Researcher: The target is a cyanobacterial isopropylmalate/homocitrate/citramalate synthase, possibly just one domain of it.

Target sequence: MKEREDFLHPRNRYYGDFTPENLAFNANLQEFAQKITYICSLETGGKISAEKAYKDIKMLWKDLKSSKKQLGIGQKPPSTEEQNSP

Starting nanobody, numbered sequentially like the target: DVQLVESGGGSVQAGGSLRLSCAASGRTSSIFAMAWFRQAPGKEREFVVAIILSTGSTSYADSVKGRFTISVDNAKDTVYLQMNSLKPEDTAVYYCAAWAYGPSGRIDKVYWGLGTQVTVSS

Modelled complex:
Amino acid sequence: MKEREDFLHPRNRYYGDFTPENLAFNANLQEFAQKITYICSLETGGKISAEKAYKDIKMLWKDLKSSKKQLGIGQKPPSTEEQNSP
Amino acid sequence: DVQLVESGGGSVQAGGSLRLSCAASGRTSSIFAMAWFRQAPGKEREFVVAIILSTGSTSYADSVKGRFTISVDNAKDTVYLQMNSLKPEDTAVYYCAAWAYGPSGRIDKVYWGLGTQVTVSS
Repeated sequence: MKEREDFLHPRNRYYGDFTPENLAFNANLQEFAQKITYICSLETGGKISAEKAYKDIKMLWKDLKSSKKQLGIGQKPPSTEEQNSP
Repeated sequence: DVQLVESGGGSVQAGGSLRLSCAASGRTSSIFAMAWFRQAPGKEREFVVAIILSTGSTSYADSVKGRFTISVDNAKDTVYLQMNSLKPEDTAVYYCAAWAYGPSGRIDKVYWGLGTQVTVSS
């Protein structure tokens, strides 16, 4: 449950543009990195197979890719007046 | 879907105070954080302050620390911005924003309000 608190005070300080979308994506990205490190530890320690580790990483990537798309990262931002229009 | 409605904007003399409100309505259960941004004429929108709704943890822009305070009414999904010691430089449209989890369990939703004008005269 500490992920939400880390959103404003991440373990690695964010130095990019403070837009809501960038902050959200950065939080997702830092969580992704932590989960990759954990999967690596499990596989290295023999707790999961290489195939399981690979599949788990694929799922994490799918989730990160979806969040990038939903947040519009890498797309032209709309004007401020248009962001809340139906 | 989520709607954000700001209120409390207006005109004050330098040194004065205002209190802004932002009420979230609709499917608010996935909102975990809210924030204020502001945009002065001819400038880019800039971060002011954000709060984690469940814990009250905050982050303030340096330009407002010690003068502005964010608070939350968890029962009403509403945040407040108490603005004290206002300066002409604080003149801007103030926008409420909210972050929410999407279906993937990741933070992939951002909502904006329509903004409320704050004008500080010298």

Modeller: All structures and binding effects here are computed, not measured.

Researcher: What does the first trial, S57H in the nanobody's CDR2, do?

Modeller: Predicted affinity is lower. The serine only brushes the target's E5, L8 and H9, while histidine settles against E5. Binder W112 also gains a hydrogen bond to target E21, so the new contacts don't explain the loss.

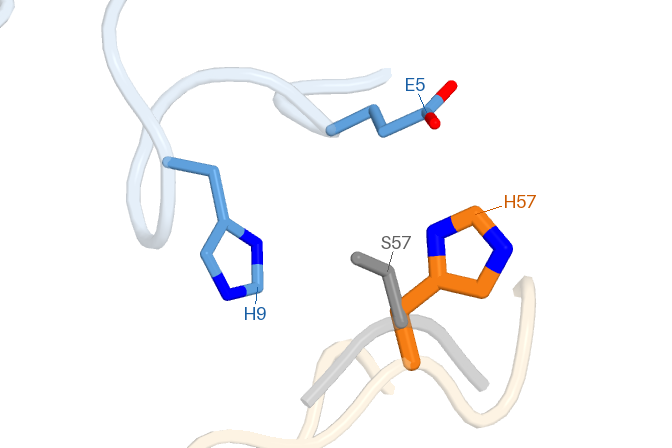
S57H beside target E5 and H9, with the old side chain gray, the new one orange and target residues blue. Each close-up shows one of several predicted models, with close polar atoms joined by dashes; only those that persist from model to model count as bonds in the text.

Researcher: And A97S with V110A, both in CDR3?

Modeller: Predicted affinity is much lower. A97 grazes target P20, and V110 rests against P20 and E21. The edited nanobody can't be placed reliably. Losing nonpolar cover around P20 may be responsible, but the edits can't be separated.

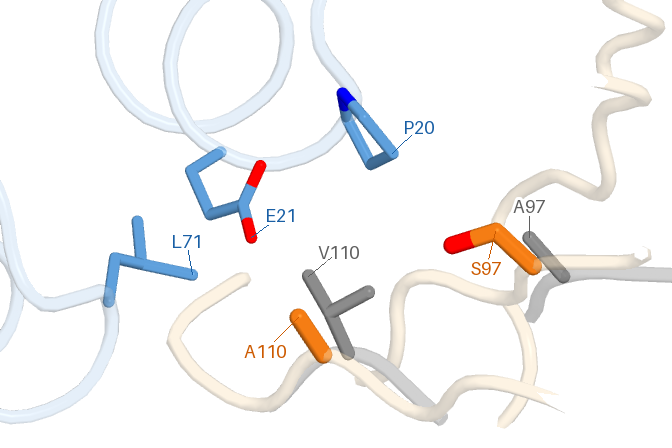
A97S and V110A with target P20, E21 and L71.

Researcher: What about W99L and I107W in the same loop?

Modeller: They give far lower predicted affinity. W99 contacts the target's F7, P20 and L23 and hydrogen-bonds to the P20 backbone. I107 meets target F7 and A24, and its backbone bonds to N28. No dependable binding mode remains. Leucine lacks tryptophan's hydrogen-bond donor, and tryptophan may crowd position 107; either could matter.

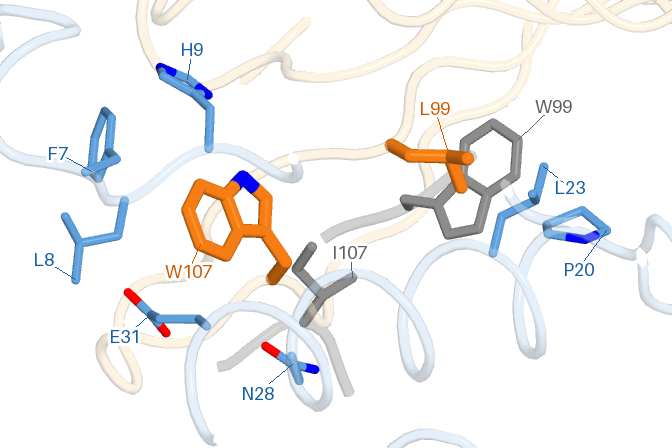
W99L and I107W with target F7, P20, L23 and N28.

Researcher: Next comes R106K with I107Y, also in CDR3.

Modeller: Again, predicted affinity is far lower. R106 lies against target N28 and forms a salt bridge with D63. The variant's placement is too uncertain to read contacts from. Lysine keeps the charge, and both trials with an aromatic at 107 fare badly, so I suspect the bulky ring, though it is never tried alone.

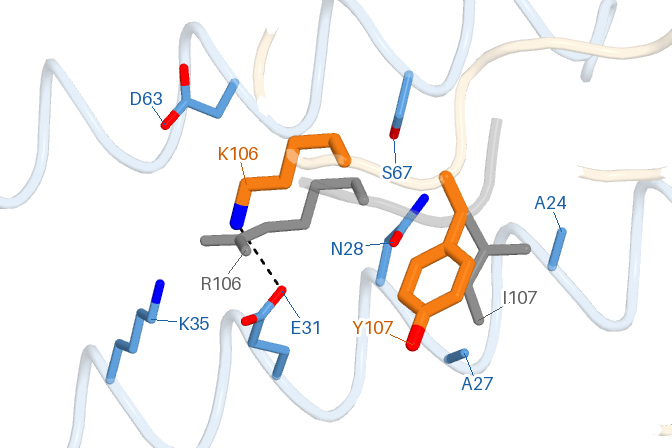
R106K and I107Y with target A24, N28, K35 and D63.

Researcher: How does R106L fare?

Modeller: Predicted affinity is higher, and this becomes the incumbent, the best design so far. Arginine pairs with target D63 but also sits near the positive K35. Leucine gives up both interactions, keeps touching N28 and D63, and adds S67, while binder S104 comes against D63. Relief from repulsion and a closer fit may outweigh the salt bridge.

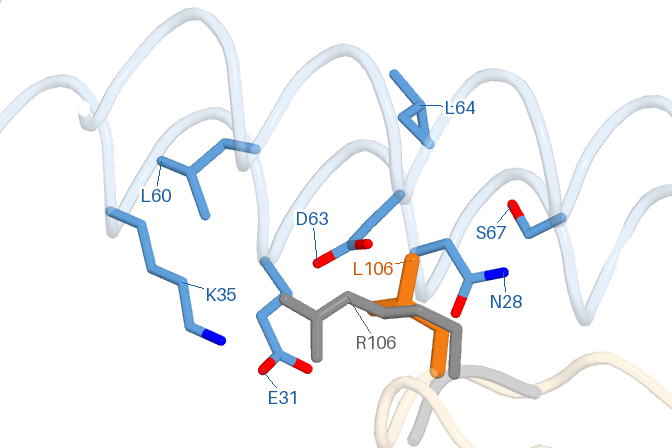
R106L with target N28, K35, D63 and S67.

Researcher: Then Y101L, in CDR3?

Modeller: The incumbent changes again, as predicted affinity is higher. Tyrosine and leucine both lean on target R4, so the contacts offer no clear reason.

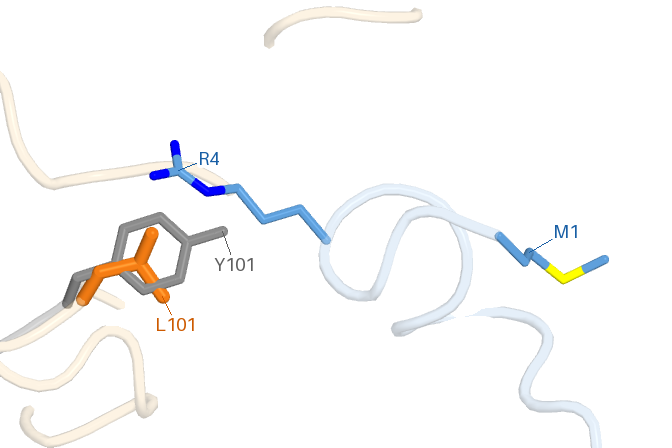
Y101L with target M1 and R4.

Researcher: What happens with F32T in CDR1 and S59F in CDR2?

Modeller: Predicted affinity ends up much lower. F32 covers target R4 and F7, and S59 touches L8. Neither replacement holds a lasting contact, the nanobody shifts, and its T58 loses a backbone hydrogen bond to target H9. The missing ring at 32 or the added bulk at 59 could be the cause.

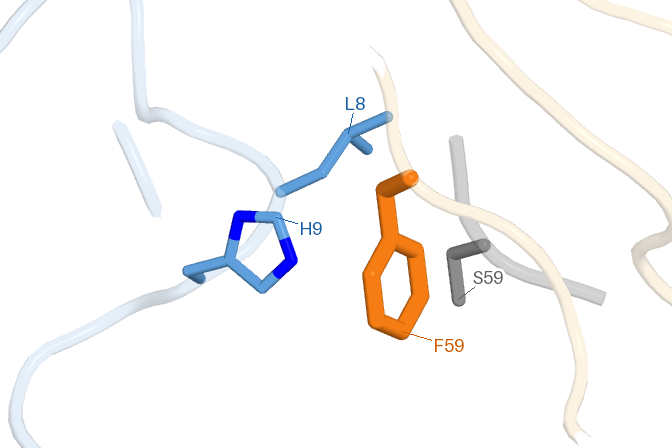
S59F with target L8 and H9.

Researcher: And K109R in CDR3?

Modeller: Predicted affinity is essentially unchanged, so the incumbent stays. Lysine skims target L71, whereas arginine hydrogen-bonds to Q70. That bond may merely replace one with water.

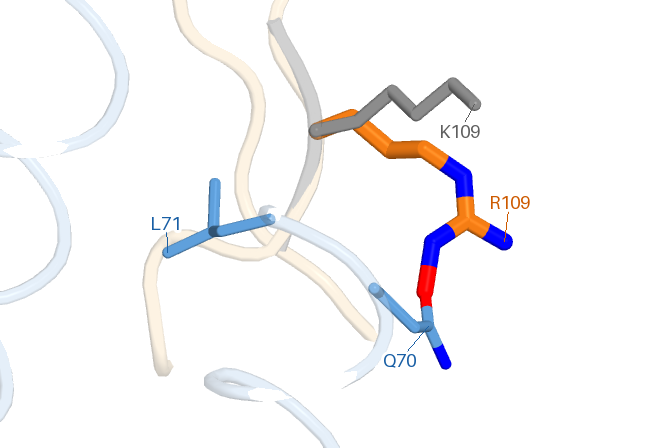
K109R with target Q70 and L71.

Researcher: What does L101M do?

Modeller: It leaves predicted affinity about level, and leucine is retained. Both flexible, nonpolar side chains lie along target R4, which seems not to distinguish them.

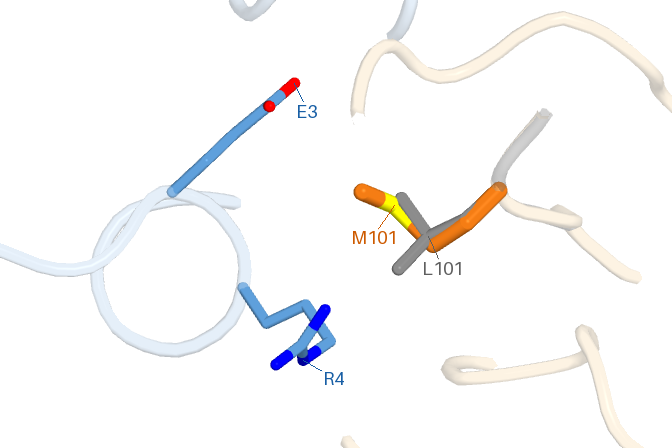
L101M with target E3 and R4.

Researcher: How about S59A together with L101Y?

Modeller: Predicted affinity is far lower. Position 59 loses hold of target L8, and both 101 and binder F32 come away from R4, although W99 regains L23. An earlier incumbent tolerates Y101, which suggests that removing the serine hydroxyl contributes.

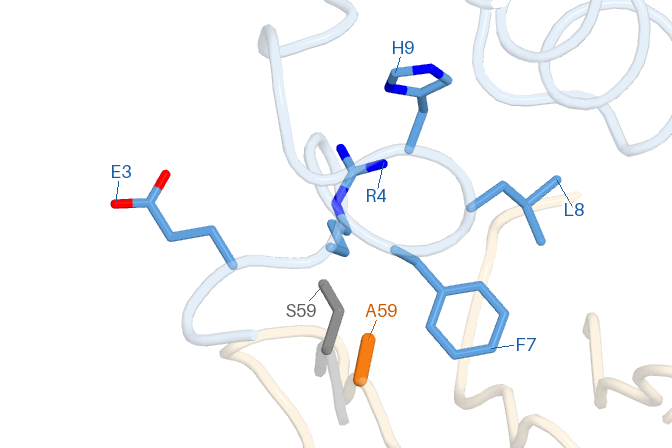
S59A with target R4, F7, L8 and H9.

Researcher: What of W99F on its own?

Modeller: That gives much lower predicted affinity. Phenylalanine still meets target F7 and P20 and adds A24, but can't hydrogen-bond to the P20 backbone. Binder L106 gains target E31, while CDR2 loosens: A50 leaves target L8, I52 leaves F7, and T58 loses its bond to H9. Tryptophan appears to position the wider interface.

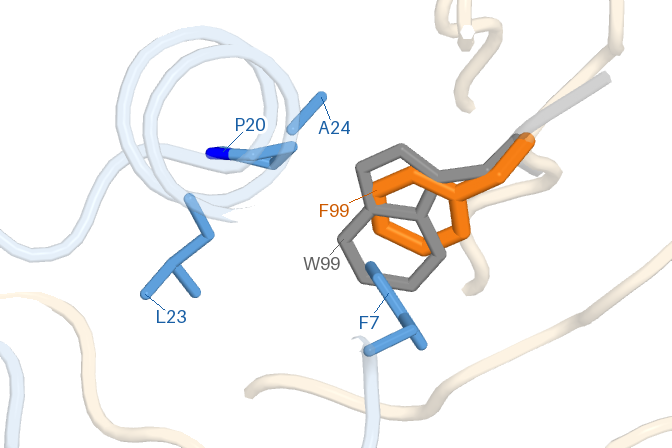
W99F with target F7, P20, L23 and A24.

Researcher: And W99M?

Modeller: Here too, predicted affinity is much lower. Methionine touches target P20 and A24, without the hydrogen bond or F7. The nanobody moves, taking its A33 and I107 off F7 as well, and L106's new contacts with target E31 and L64 don't compensate. Hydrophobicity alone seems insufficient.

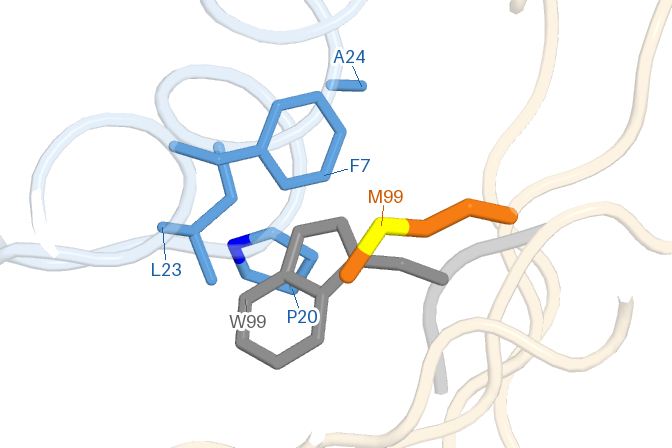
W99M with target F7, P20, L23 and A24.

Researcher: Where does S104Y, in CDR3, come out?

Modeller: Below the incumbent, with lower predicted affinity. Serine and tyrosine both touch target D63. The ring finds no new partner, but the contacts don't show why it costs anything.

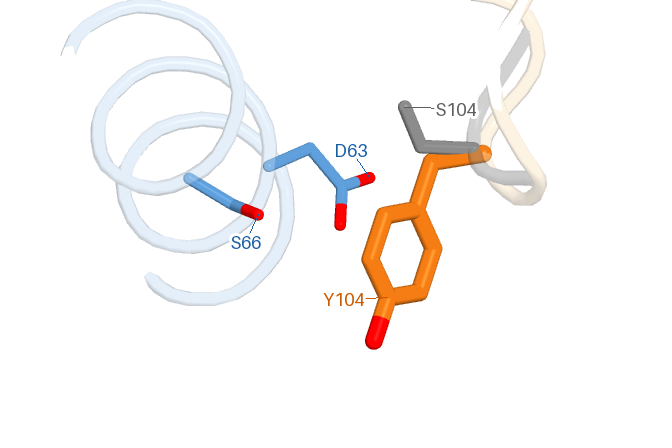
S104Y with target D63 and S66.

Researcher: What about W99Y?

Modeller: Predicted affinity is far lower. Like phenylalanine, tyrosine contacts target F7, P20 and A24 and misses the backbone bond. Binder A50 and T58 again lose L8 and H9. The hydroxyl is presumably misplaced to stand in for tryptophan's ring NH.

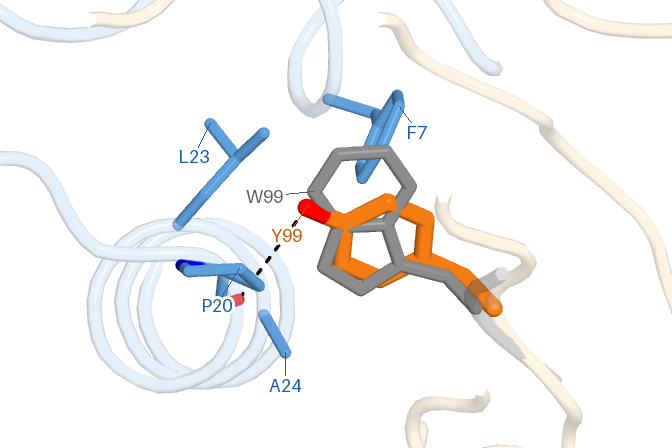
W99Y with target F7, P20, L23 and A24.

Researcher: And L101Y combined with V110Y?

Modeller: Predicted affinity is higher, and both edits enter the incumbent. Y101 touches target K2 as well as R4. Y110 keeps valine's contacts with P20 and E21 and extends to L71 and Q83, while W99 regains L23. This design differs from the earlier R106L incumbent only by V110Y, so that edit earns the credit, probably by covering more surface.

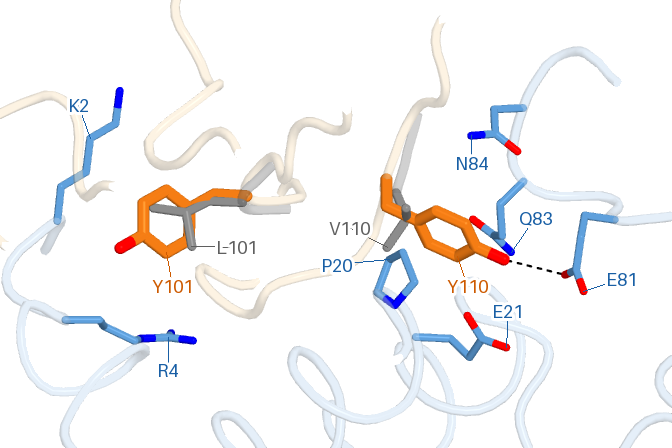
L101Y and V110Y with target K2, R4, P20, E21 and Q83.

Researcher: What do Y101V and Y110S do?

Modeller: They leave predicted affinity much lower. Neither smaller residue stays in touch with the target, so their contacts around R4 and P20 disappear. The nanobody slides, and CDR2 loses contacts with target F7, L8 and H9. This fits a need for bulk at 110, though valine at 101 may share the blame.

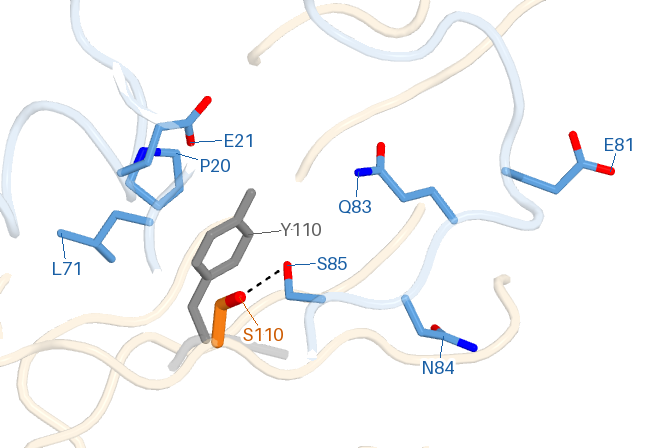
Y110S with target P20, E21, L71 and Q83.

Researcher: And T58N in CDR2 with Y101P?

Modeller: Predicted affinity is higher, and both are kept. N58 preserves the backbone hydrogen bond to target H9. Proline holds R4 but lets go of K2, and binder S59 leaves L8. These contacts don't account for the gain. Proline might stiffen CDR3 in a useful shape, but neither edit is isolated.

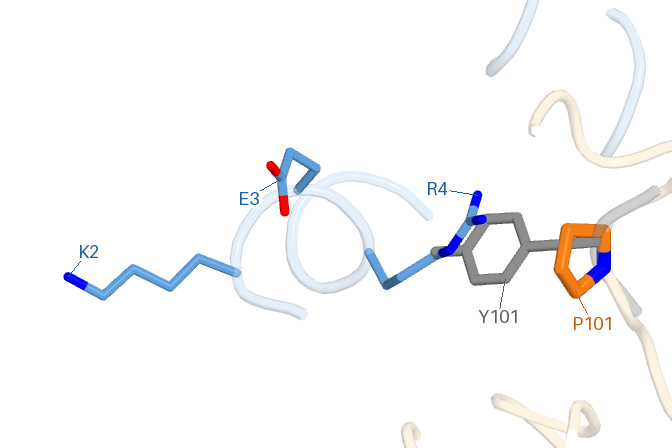
Y101P with target K2, E3 and R4.

Researcher: Which design is best overall?

Modeller: That one, carrying T58N, Y101P, R106L and V110Y. Its predicted affinity is far higher than the starting nanobody's, and its interface is modelled with confidence.

Final nanobody: DVQLVESGGGSVQAGGSLRLSCAASGRTSSIFAMAWFRQAPGKEREFVVAIILSTGSNSYADSVKGRFTISVDNAKDTVYLQMNSLKPEDTAVYYCAAWAPGPSGLIDKYYWGLGTQVTVSS

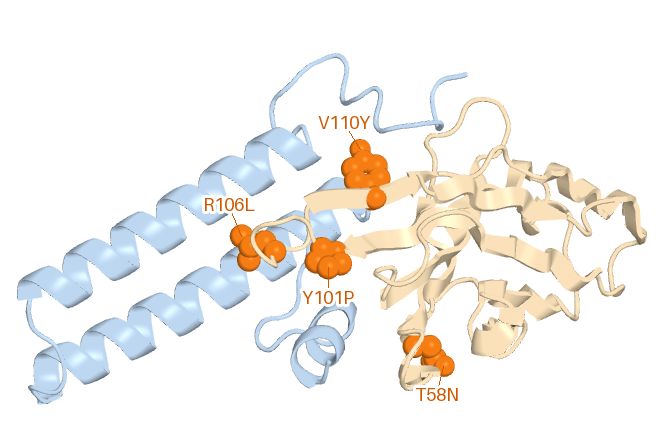
The whole final complex, with the target pale blue, the binder pale orange and side chains that differ from the start as orange spheres.

Researcher: So what does this target want from a binder?

Modeller: The predictions favor nonpolar cover over the target's F7, L8 and F18 to A24. Binder W99 is central, spanning F7, P20 and L23 and bonding to the P20 backbone. Around it, F32, A33, A50, I52 and I107 cover F7 and L8, while framework F37, F47 and W112 meet F18 to P20. Backbone hydrogen bonds tie binder 58 to target H9 and 107 to N28.

They also favor uncharged leucine over arginine at 106, near target D63 and K35, and a broad tyrosine at 110, reaching from P20 to L71. Position 101 accepts several side chains against R4, and 109 takes lysine or arginine.

They argue against replacing W99, or putting histidine at 57 or tyrosine at 104. Less certainly, since the edits come in pairs, avoid aromatics at 107, small residues at 110, and changes to F32 or S59.